The target is the RNA chaperone Hfq from Pseudomonadota.

Target sequence: MADSMQETFLNDLAKSQAPVFCFLVNGIKLEGFIIAYDQFSVMLASNRDAASSQLIMKSAISTIVPKGAGPVAPKTH

Starting minibinder sequence: SKEEWEEAVMRWFPITMWNVINFAKASGNYKDAEEVAKVAEEIDIKKAIELSNKILDRVEKTANDSQKEQIDHLREMLKRLEEAQ

Backbone model:
């Protein structure tokens, strides 16, 4: 069930092209856009056109947090 | 409007829960991750927030700099959910 929630989340981020921070379990912080994913991995690009991208195993990822307001307009004010 | 508020919660909830679950796994808290995942699947938002905050409080005691930054992001996401309740 966590996998289906992950699929929805990753699909939403990929379609919206929202910039994210991707924190790895080893403490590395990456920044970019999710352009593709599958059952075991996520492809993170430094820009929206995938000119420079890297494949990250999901097991290496700690969190993927959207930069800014997330999937809806801010409402915390 | 009320509809926009509810829609935002239903979109924000899975993003928040995935991150809490995965953060817990990455921190070695596999039982906590499983428990939160089960509650999130049942869409018990209040309990999910409660359990998530307890996990963050526990991990924060021994958190490294990266984990502390992640916890800050996760607490903000949880607060947005809580305010929508």
């Amino acid at each position: 069930m966590a996998d289906s929630m992950q699929e929805t989340f990753l699909n939403d981020l990929a379609k919206s092209q929202a910039p994210v921070f991707c924190f790895l379990v080893n403490g590395i912080k990456l920044e970019g856009f999710i352009i593709a994913y599958d059952q075991f991995s996520v492809m993170l690009a430094s820009n929206r056109d995938a000119a420079s991208s890297q494949l990250i195993m999901k097991s290496a990822i700690s969190t993927i947090v959207p930069k800014g307001a997330g999937p809806v307009a801010p409402k915390t004010h | 409007s009320k509809e926009e508020w509810e829609e935002a919660v239903m979109r924000w909830f899975p993003i928040t829960m995935w991150n809490v679950i995965n953060f817990a796994k990455a921190s070695g808290n596999y039982k906590d991750a499983e428990e939160v995942a089960k509650v999130a699947e049942e869409i018990d938002i209040k309990k999910a927030i409660e359990l998530s905050n307890k996990i963050l409080d526990r991990v924060e005691k021994t958190a490294n700099d990266s984990q502390k930054e992640q916890i800050d992001h996760l607490r903000e996401m949880l607060k947005r959910l809580e305010e929508a309740q």

All structures and changes in binding described here are computed predictions, not laboratory measurements.

How does the starting binder, the first reference, respond to W18S and F23L in helix 1 with R80K in helix 4?

Result: The replacements are predicted to be tolerated, with no clear gain, so the reference stays. W18 lies against target Q6, F9, T63 and I64, whereas serine only grazes Q6. L23 still meets target T63 but loses a backbone hydrogen bond to S62, and K80 keeps the bond to target A69. The binder shifts and brings W12 onto target F9 and L13, which may offset the missing ring.

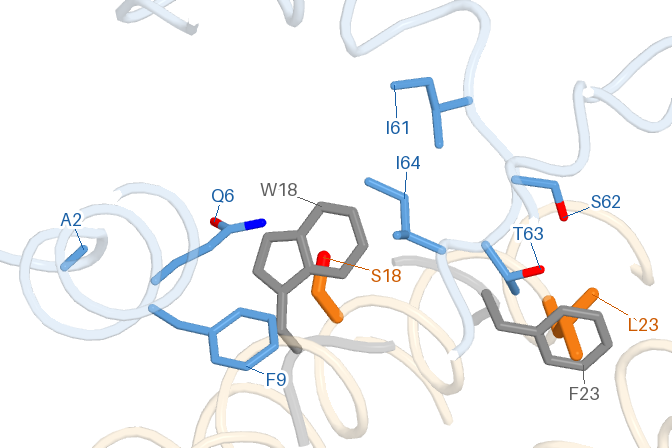
W18S and F23L near target Q6, F9, S62 and T63, with old side chains gray, new ones orange and target residues blue. The close-ups each come from a single predicted structure, whose polar contacts are dashed; some don't hold up in repeat predictions, and the text doesn't count them.

What happens with E76L and R80Y, both in helix 4?

Result: This candidate ranks about level with the reference and is not kept. L76 hardly reaches the target. Y80 gives up arginine's hydrogen bond to the target A69 backbone and rests along the loop at A69, G70, P71 and P74, possibly an even trade of polar for nonpolar contact.

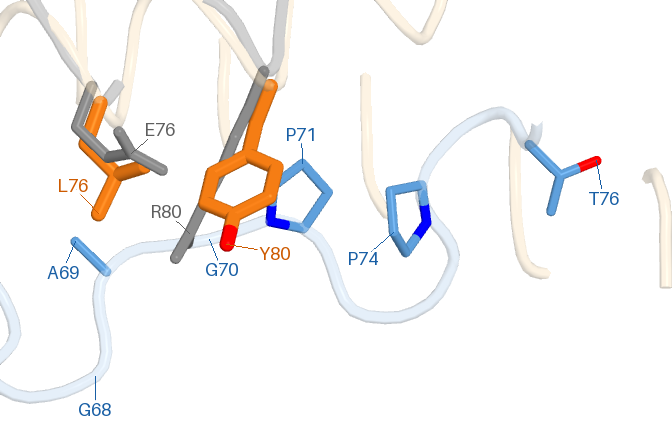
R80Y and E76L beside target A69, G70, P71 and P74.

How do I15G and A26V in helix 1 fare together with R80K?

Result: The candidate scores above the reference and takes its place. V26 keeps alanine's contact with target S62 and also reaches V25, a plausible hydrophobic gain. The other replacements reduce contact: G15 only brushes target F9, and K80 lacks the hydrogen bond to target A69. Valine is the easiest explanation, but its effect is not isolated.

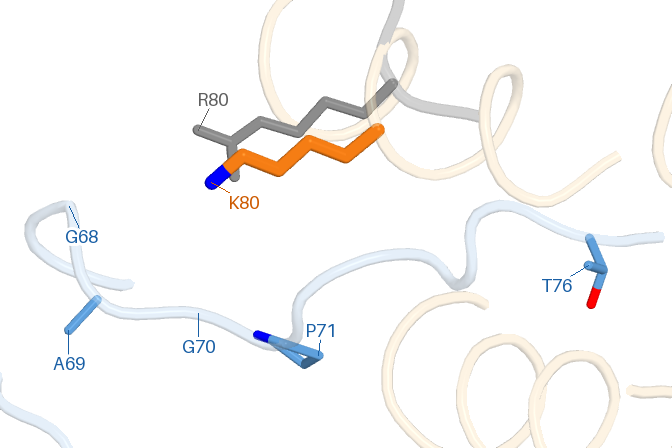
R80K beside target G68, A69, G70 and P71.

What follows from P14L and N22Y in helix 1 with E83F in helix 4?

Result: This is a poorer predicted binder, and it is set aside. The small amide of N22 hydrogen-bonds to the backbone of target I61 and S62, which tyrosine merely skims. That loss is the likeliest cause, since L14 meets target M5 and T8 just as proline does, and position 83 has no lasting contact either way.

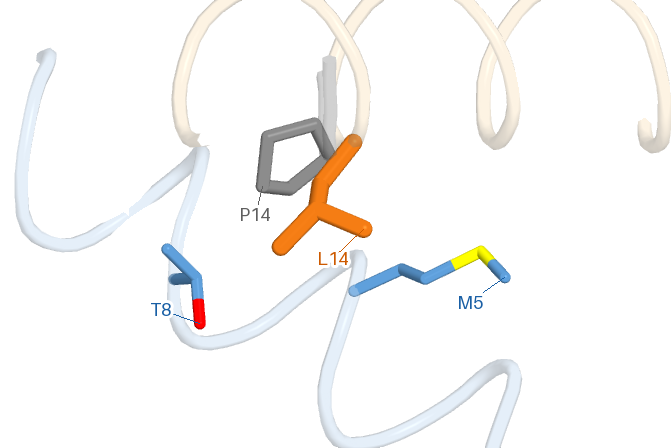
P14L next to target M5 and T8.

Where does a candidate with A8F in helix 1 and Q70L and K80L in helix 4 rank?

Result: It ranks far worse than the reference. Q70 sits against target F23 and hydrogen-bonds to S62 and T63. Leucine stays close but cannot make those bonds, so it may cover polar groups without satisfying them. The binder's N22 also loses its bond to target I61, and L80 has no stable partner. New contacts from F8 to target V72 and P74 do not appear to compensate.

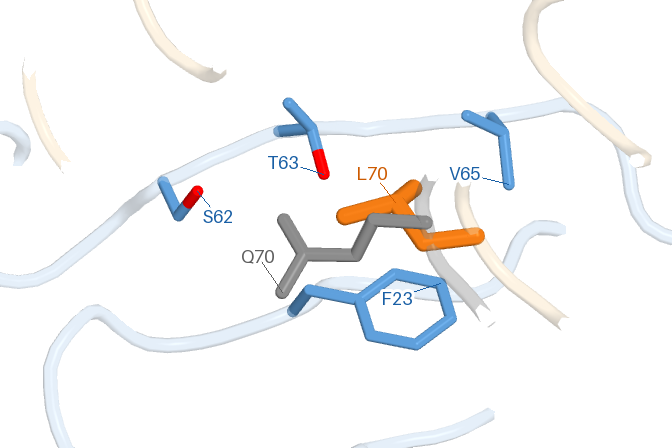
Q70L among target F23, S62, T63 and V65.

What is the effect of A40R and E41F in helix 2 with S66R in helix 4?

Result: The combination is predicted to be severely damaging. Positions 40 and 41 let go of target M5 and M1, respectively. R66 gains a hydrogen bond to the target G27 backbone and leans on F23 and K29, but it brings a positive charge close to that lysine. Both repulsion and the lost helix 2 contacts may contribute.

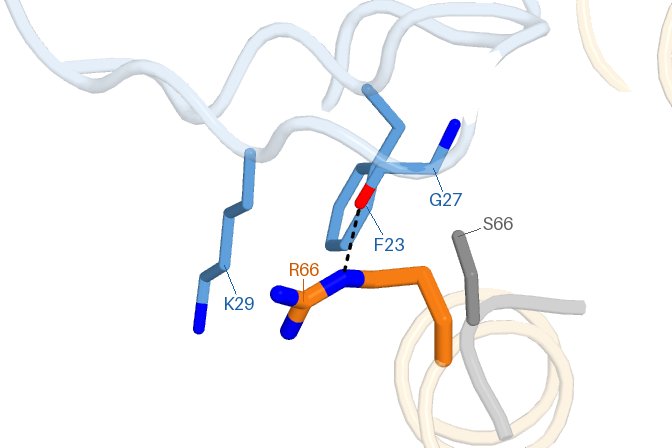
S66R near target F23, G27 and K29.

What if two helix 1 tryptophans are exchanged, through W5R and W12Y?

Result: The pair is computed to be favorable, and this candidate becomes the reference. W5 only grazes target P74 and T76, and R5 has no lasting contact. W12 rests on target G70 and P71, while the smaller Y12 lightly touches V72, A73 and P74. Contact decreases, so it does not account for the improvement.

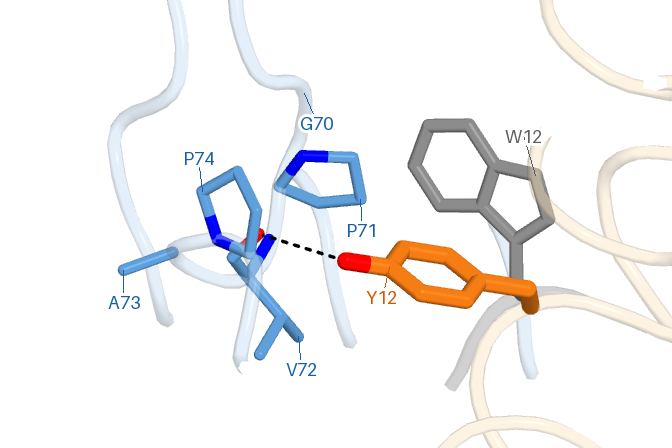
W12Y along the target stretch from G70 to P74.

How do E41Y in helix 2 and H73M in helix 4 compare with the reference?

Result: They are predicted to be tolerated, ranking about the same, and are not carried forward. Y41 meets target M1 as glutamate does. M73 covers the same target F21, F23 and V65 as histidine, suggesting that this hydrophobic patch needs a side chain that fits more than it needs histidine's polar ring.

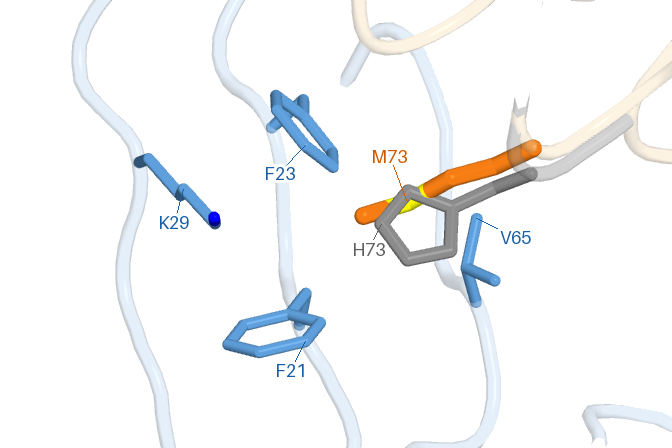
H73M beside target F21, F23 and V65.

What comes of G15E, E41R and L74F, in helices 1, 2 and 4?

Result: The candidate scores far below the reference. It has no reliable predicted placement, so only the old contacts offer clues. Glutamate at position 15 would put a charge near hydrophobic target F9, phenylalanine might crowd target T63 where L74 fits, and R41 reverses the charge beside target M1. These possibilities cannot be separated.

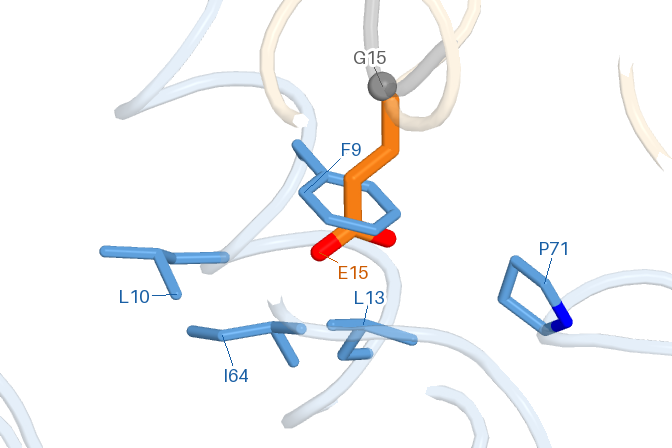
G15E, overlaid on the reference pose, near target F9, L10, L13 and I64.

How does the binder fare with N22Y and F23Y in helix 1 plus E41G in helix 2?

Result: It is a much poorer predicted binder, and its position on the target is uncertain. In the reference, N22 bonds to the target I61 and S62 backbone, the binder's F23 rests on target T63, and E41 meets target M1. Losing the amide may again matter, though the added hydroxyl at 23 or a helix-weakening glycine at 41 could share the blame.

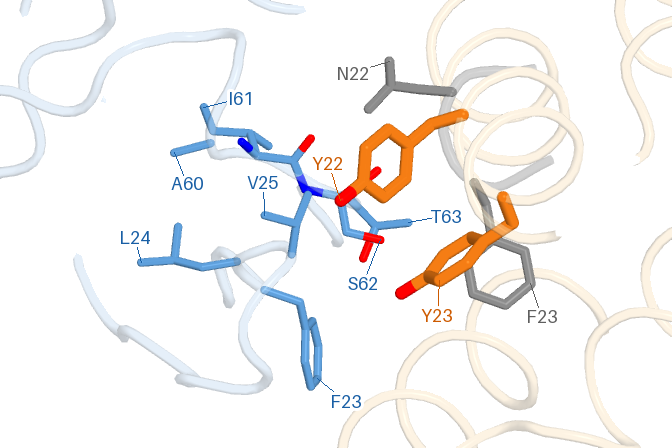
N22Y and F23Y, overlaid on the reference pose, near target I61, S62 and T63.

What do E6R and P14I in helix 1 do alongside Q67R in helix 4?

Result: They are predicted to be advantageous, and all three enter the reference. Neither arginine has a stable target contact, and I14 meets the same target M5 and T8 as proline. Elsewhere, R11 settles against target D12 and Y12 against target G70 and P71, while A40 leaves target M5. Removing proline may let helix 1 sit better, but the earlier candidate containing P14L scores below its reference, so removal alone is no guarantee.

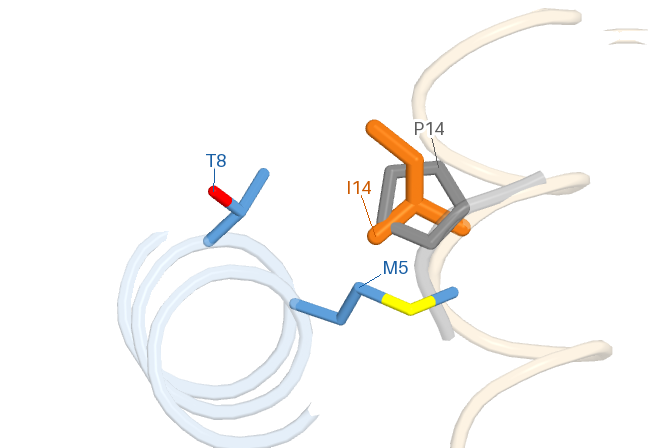
P14I next to target M5 and T8.

What is the outcome of S66T and M77V, two beta-branched replacements in helix 4?

Result: The pair is computed to be strongly unfavorable. T66 makes firmer contact with target G27, but V77 loses methionine's contact with target P66 and only skims V65. The binder's W18, L74 and K80 also lose target M5, T63 and A69, respectively. Shorter reach at 77, or the poor fit of beta-branched residues in a helix, could explain the loosening.

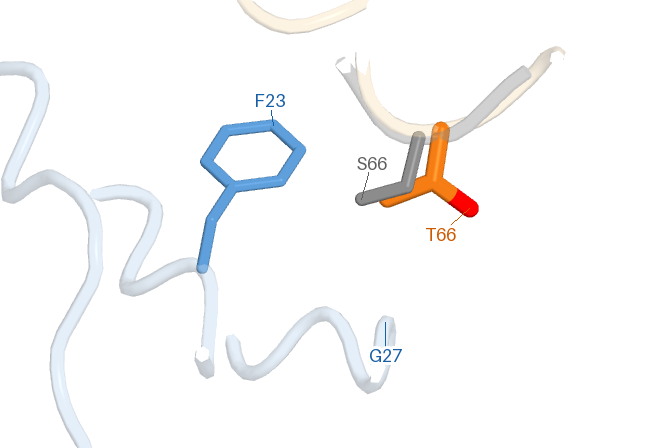
S66T near target F23 and G27.

Where does N22Y in helix 1 rank when paired with E69W in helix 4?

Result: It ranks far worse than the reference, and no dependable complex is predicted. E69 ordinarily lies against target F23 and forms a salt bridge with target K29, which tryptophan cannot do. With the N22 amide also gone, the candidate probably lacks a polar anchor on each of its main contact helices.

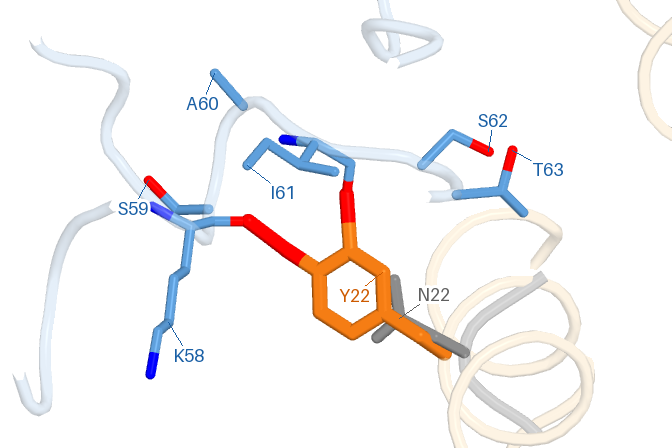
N22Y beside target A60, I61, S62 and T63.

How does G15R in helix 1 combine with E69D and H73F in helix 4?

Result: The set is predicted to be very damaging, and its new contacts cannot be trusted. Arginine adds bulk and charge near target F9, aspartate shortens the reach toward target K29, and phenylalanine enlarges the ring facing target F21, F23 and V65. Both charged replacements of G15 accompany large drops, hinting that charge suits this site poorly, although neither is tested alone.

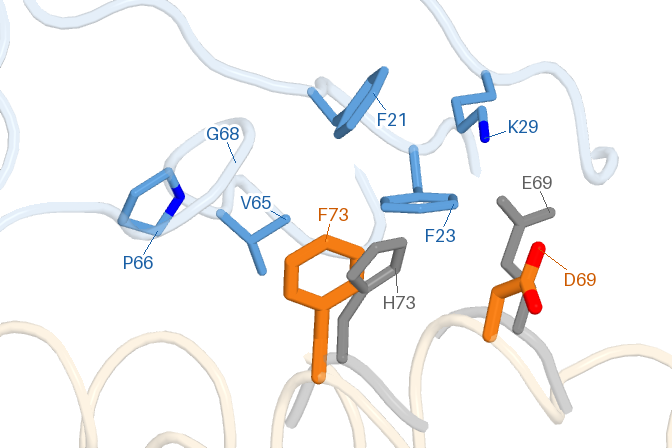
H73F and E69D near target F21, F23, K29 and V65.

What happens with V9T and I14P in helix 1 and S66A in helix 4?

Result: The candidate scores below the reference. The more polar T9 loses valine's contact with target P71, while A66 remains as peripheral as serine. P14 still meets target M5 and T8, but R11 no longer lies against target D12, nor Y12 against target G70. Both contacts appear in the candidate that introduces I14, which supports a role for isoleucine in seating the helix without proving it.

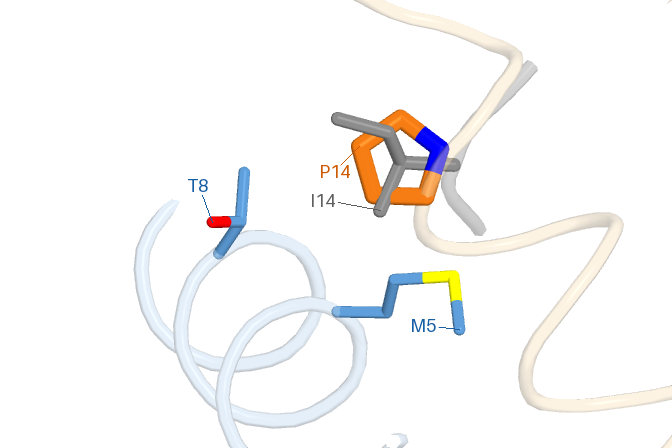
I14P next to target M5 and T8.

What is the effect of W18T in helix 1 with K80W in helix 4?

Result: This candidate is a poorer predicted binder. T18 retains target Q6 and F9 but cannot span to M5, T63 and I64 as tryptophan does. W80 moves onto target P71 and A73, giving up lysine's hydrogen bond to the target G68 backbone. Either loss may matter, and the tolerated W18S candidate suggests that the cost of removing the ring depends on context.

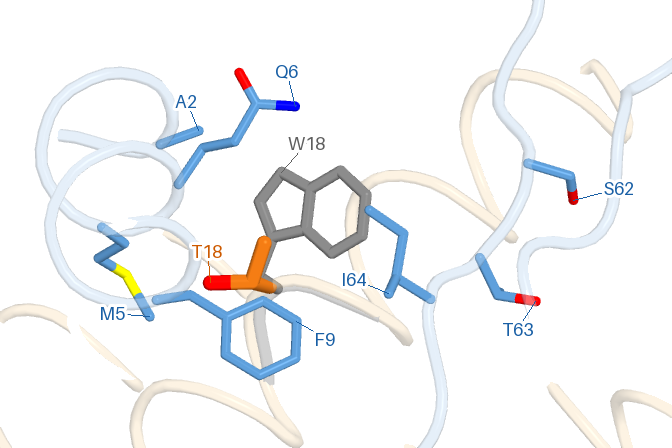
W18T among target M5, Q6, F9, T63 and I64.

How do R11V and V26Y in helix 1 fare with E69D in helix 4?

Result: They are computed to be unfavorable, so the reference stands. V11 touches target T8 and D12 but cannot form arginine's salt bridge with D12. Y26 keeps target V25 and loses S62, while nearby N22 loses its bond to target I61, perhaps because the larger ring displaces the helix. D69 preserves the salt bridge to target K29 but no longer rests on target F23.

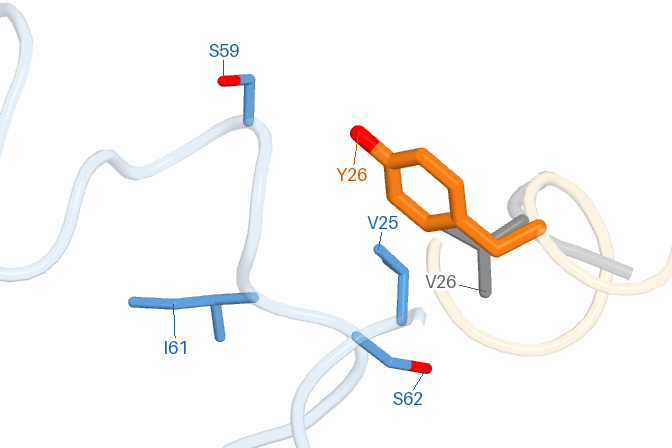
V26Y beside target V25, I61 and S62.

The best design overall carries W5R, E6R, W12Y, P14I, I15G, A26V, Q67R and R80K. It ranks far better than the start and has a confidently predicted interface.

Final sequence: SKEERREAVMRYFIGTMWNVINFAKVSGNYKDAEEVAKVAEEIDIKKAIELSNKILDRVEKTANDSRKEQIDHLREMLKKLEEAQ

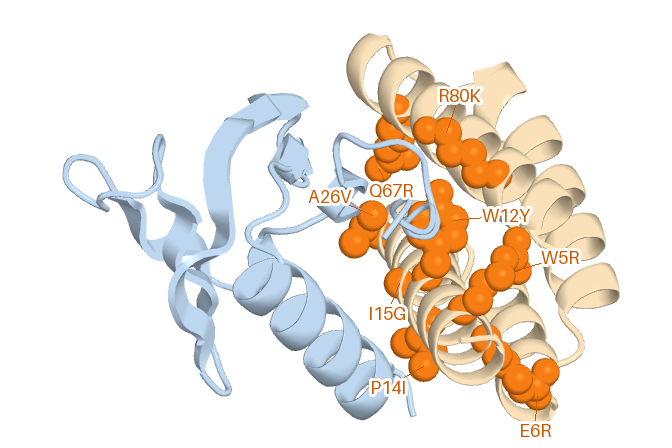
The whole final complex, with the target pale blue, the binder pale orange and side chains that differ from the start as orange spheres.

For this target, the predictions favor polar anchors surrounded by fitted hydrophobic contacts, mainly on binder helices 1 and 4. Amides at N19, N22 and Q70 hydrogen-bond to the target stretch from I61 to I64, while R11 and E69 complement the charges of target D12 and K29. Around them, the large ring of W18 spans the target's helix and strand, I14 meets target M5 and T8, and the compact V26 reaches target V25. The binder's F23 and L74 cover target T63, the long M77 reaches target P66, and histidine or methionine at 73 suits target F21, F23 and V65. V9, Y12 and K80 line the target loop from G68 to P71, where position 80 accepts some variety.

Because the replacements come in groups, the cautions are inferences. The predictions argue against trading the amides at 22 and 70 for aromatic or nonpolar groups, putting charge at 15, placing a positive side chain at 66 beside target K29, and shortening the side chains at 69 or 77. Extra aromatic contact with the target's terminal loop shows no predicted benefit in these combinations.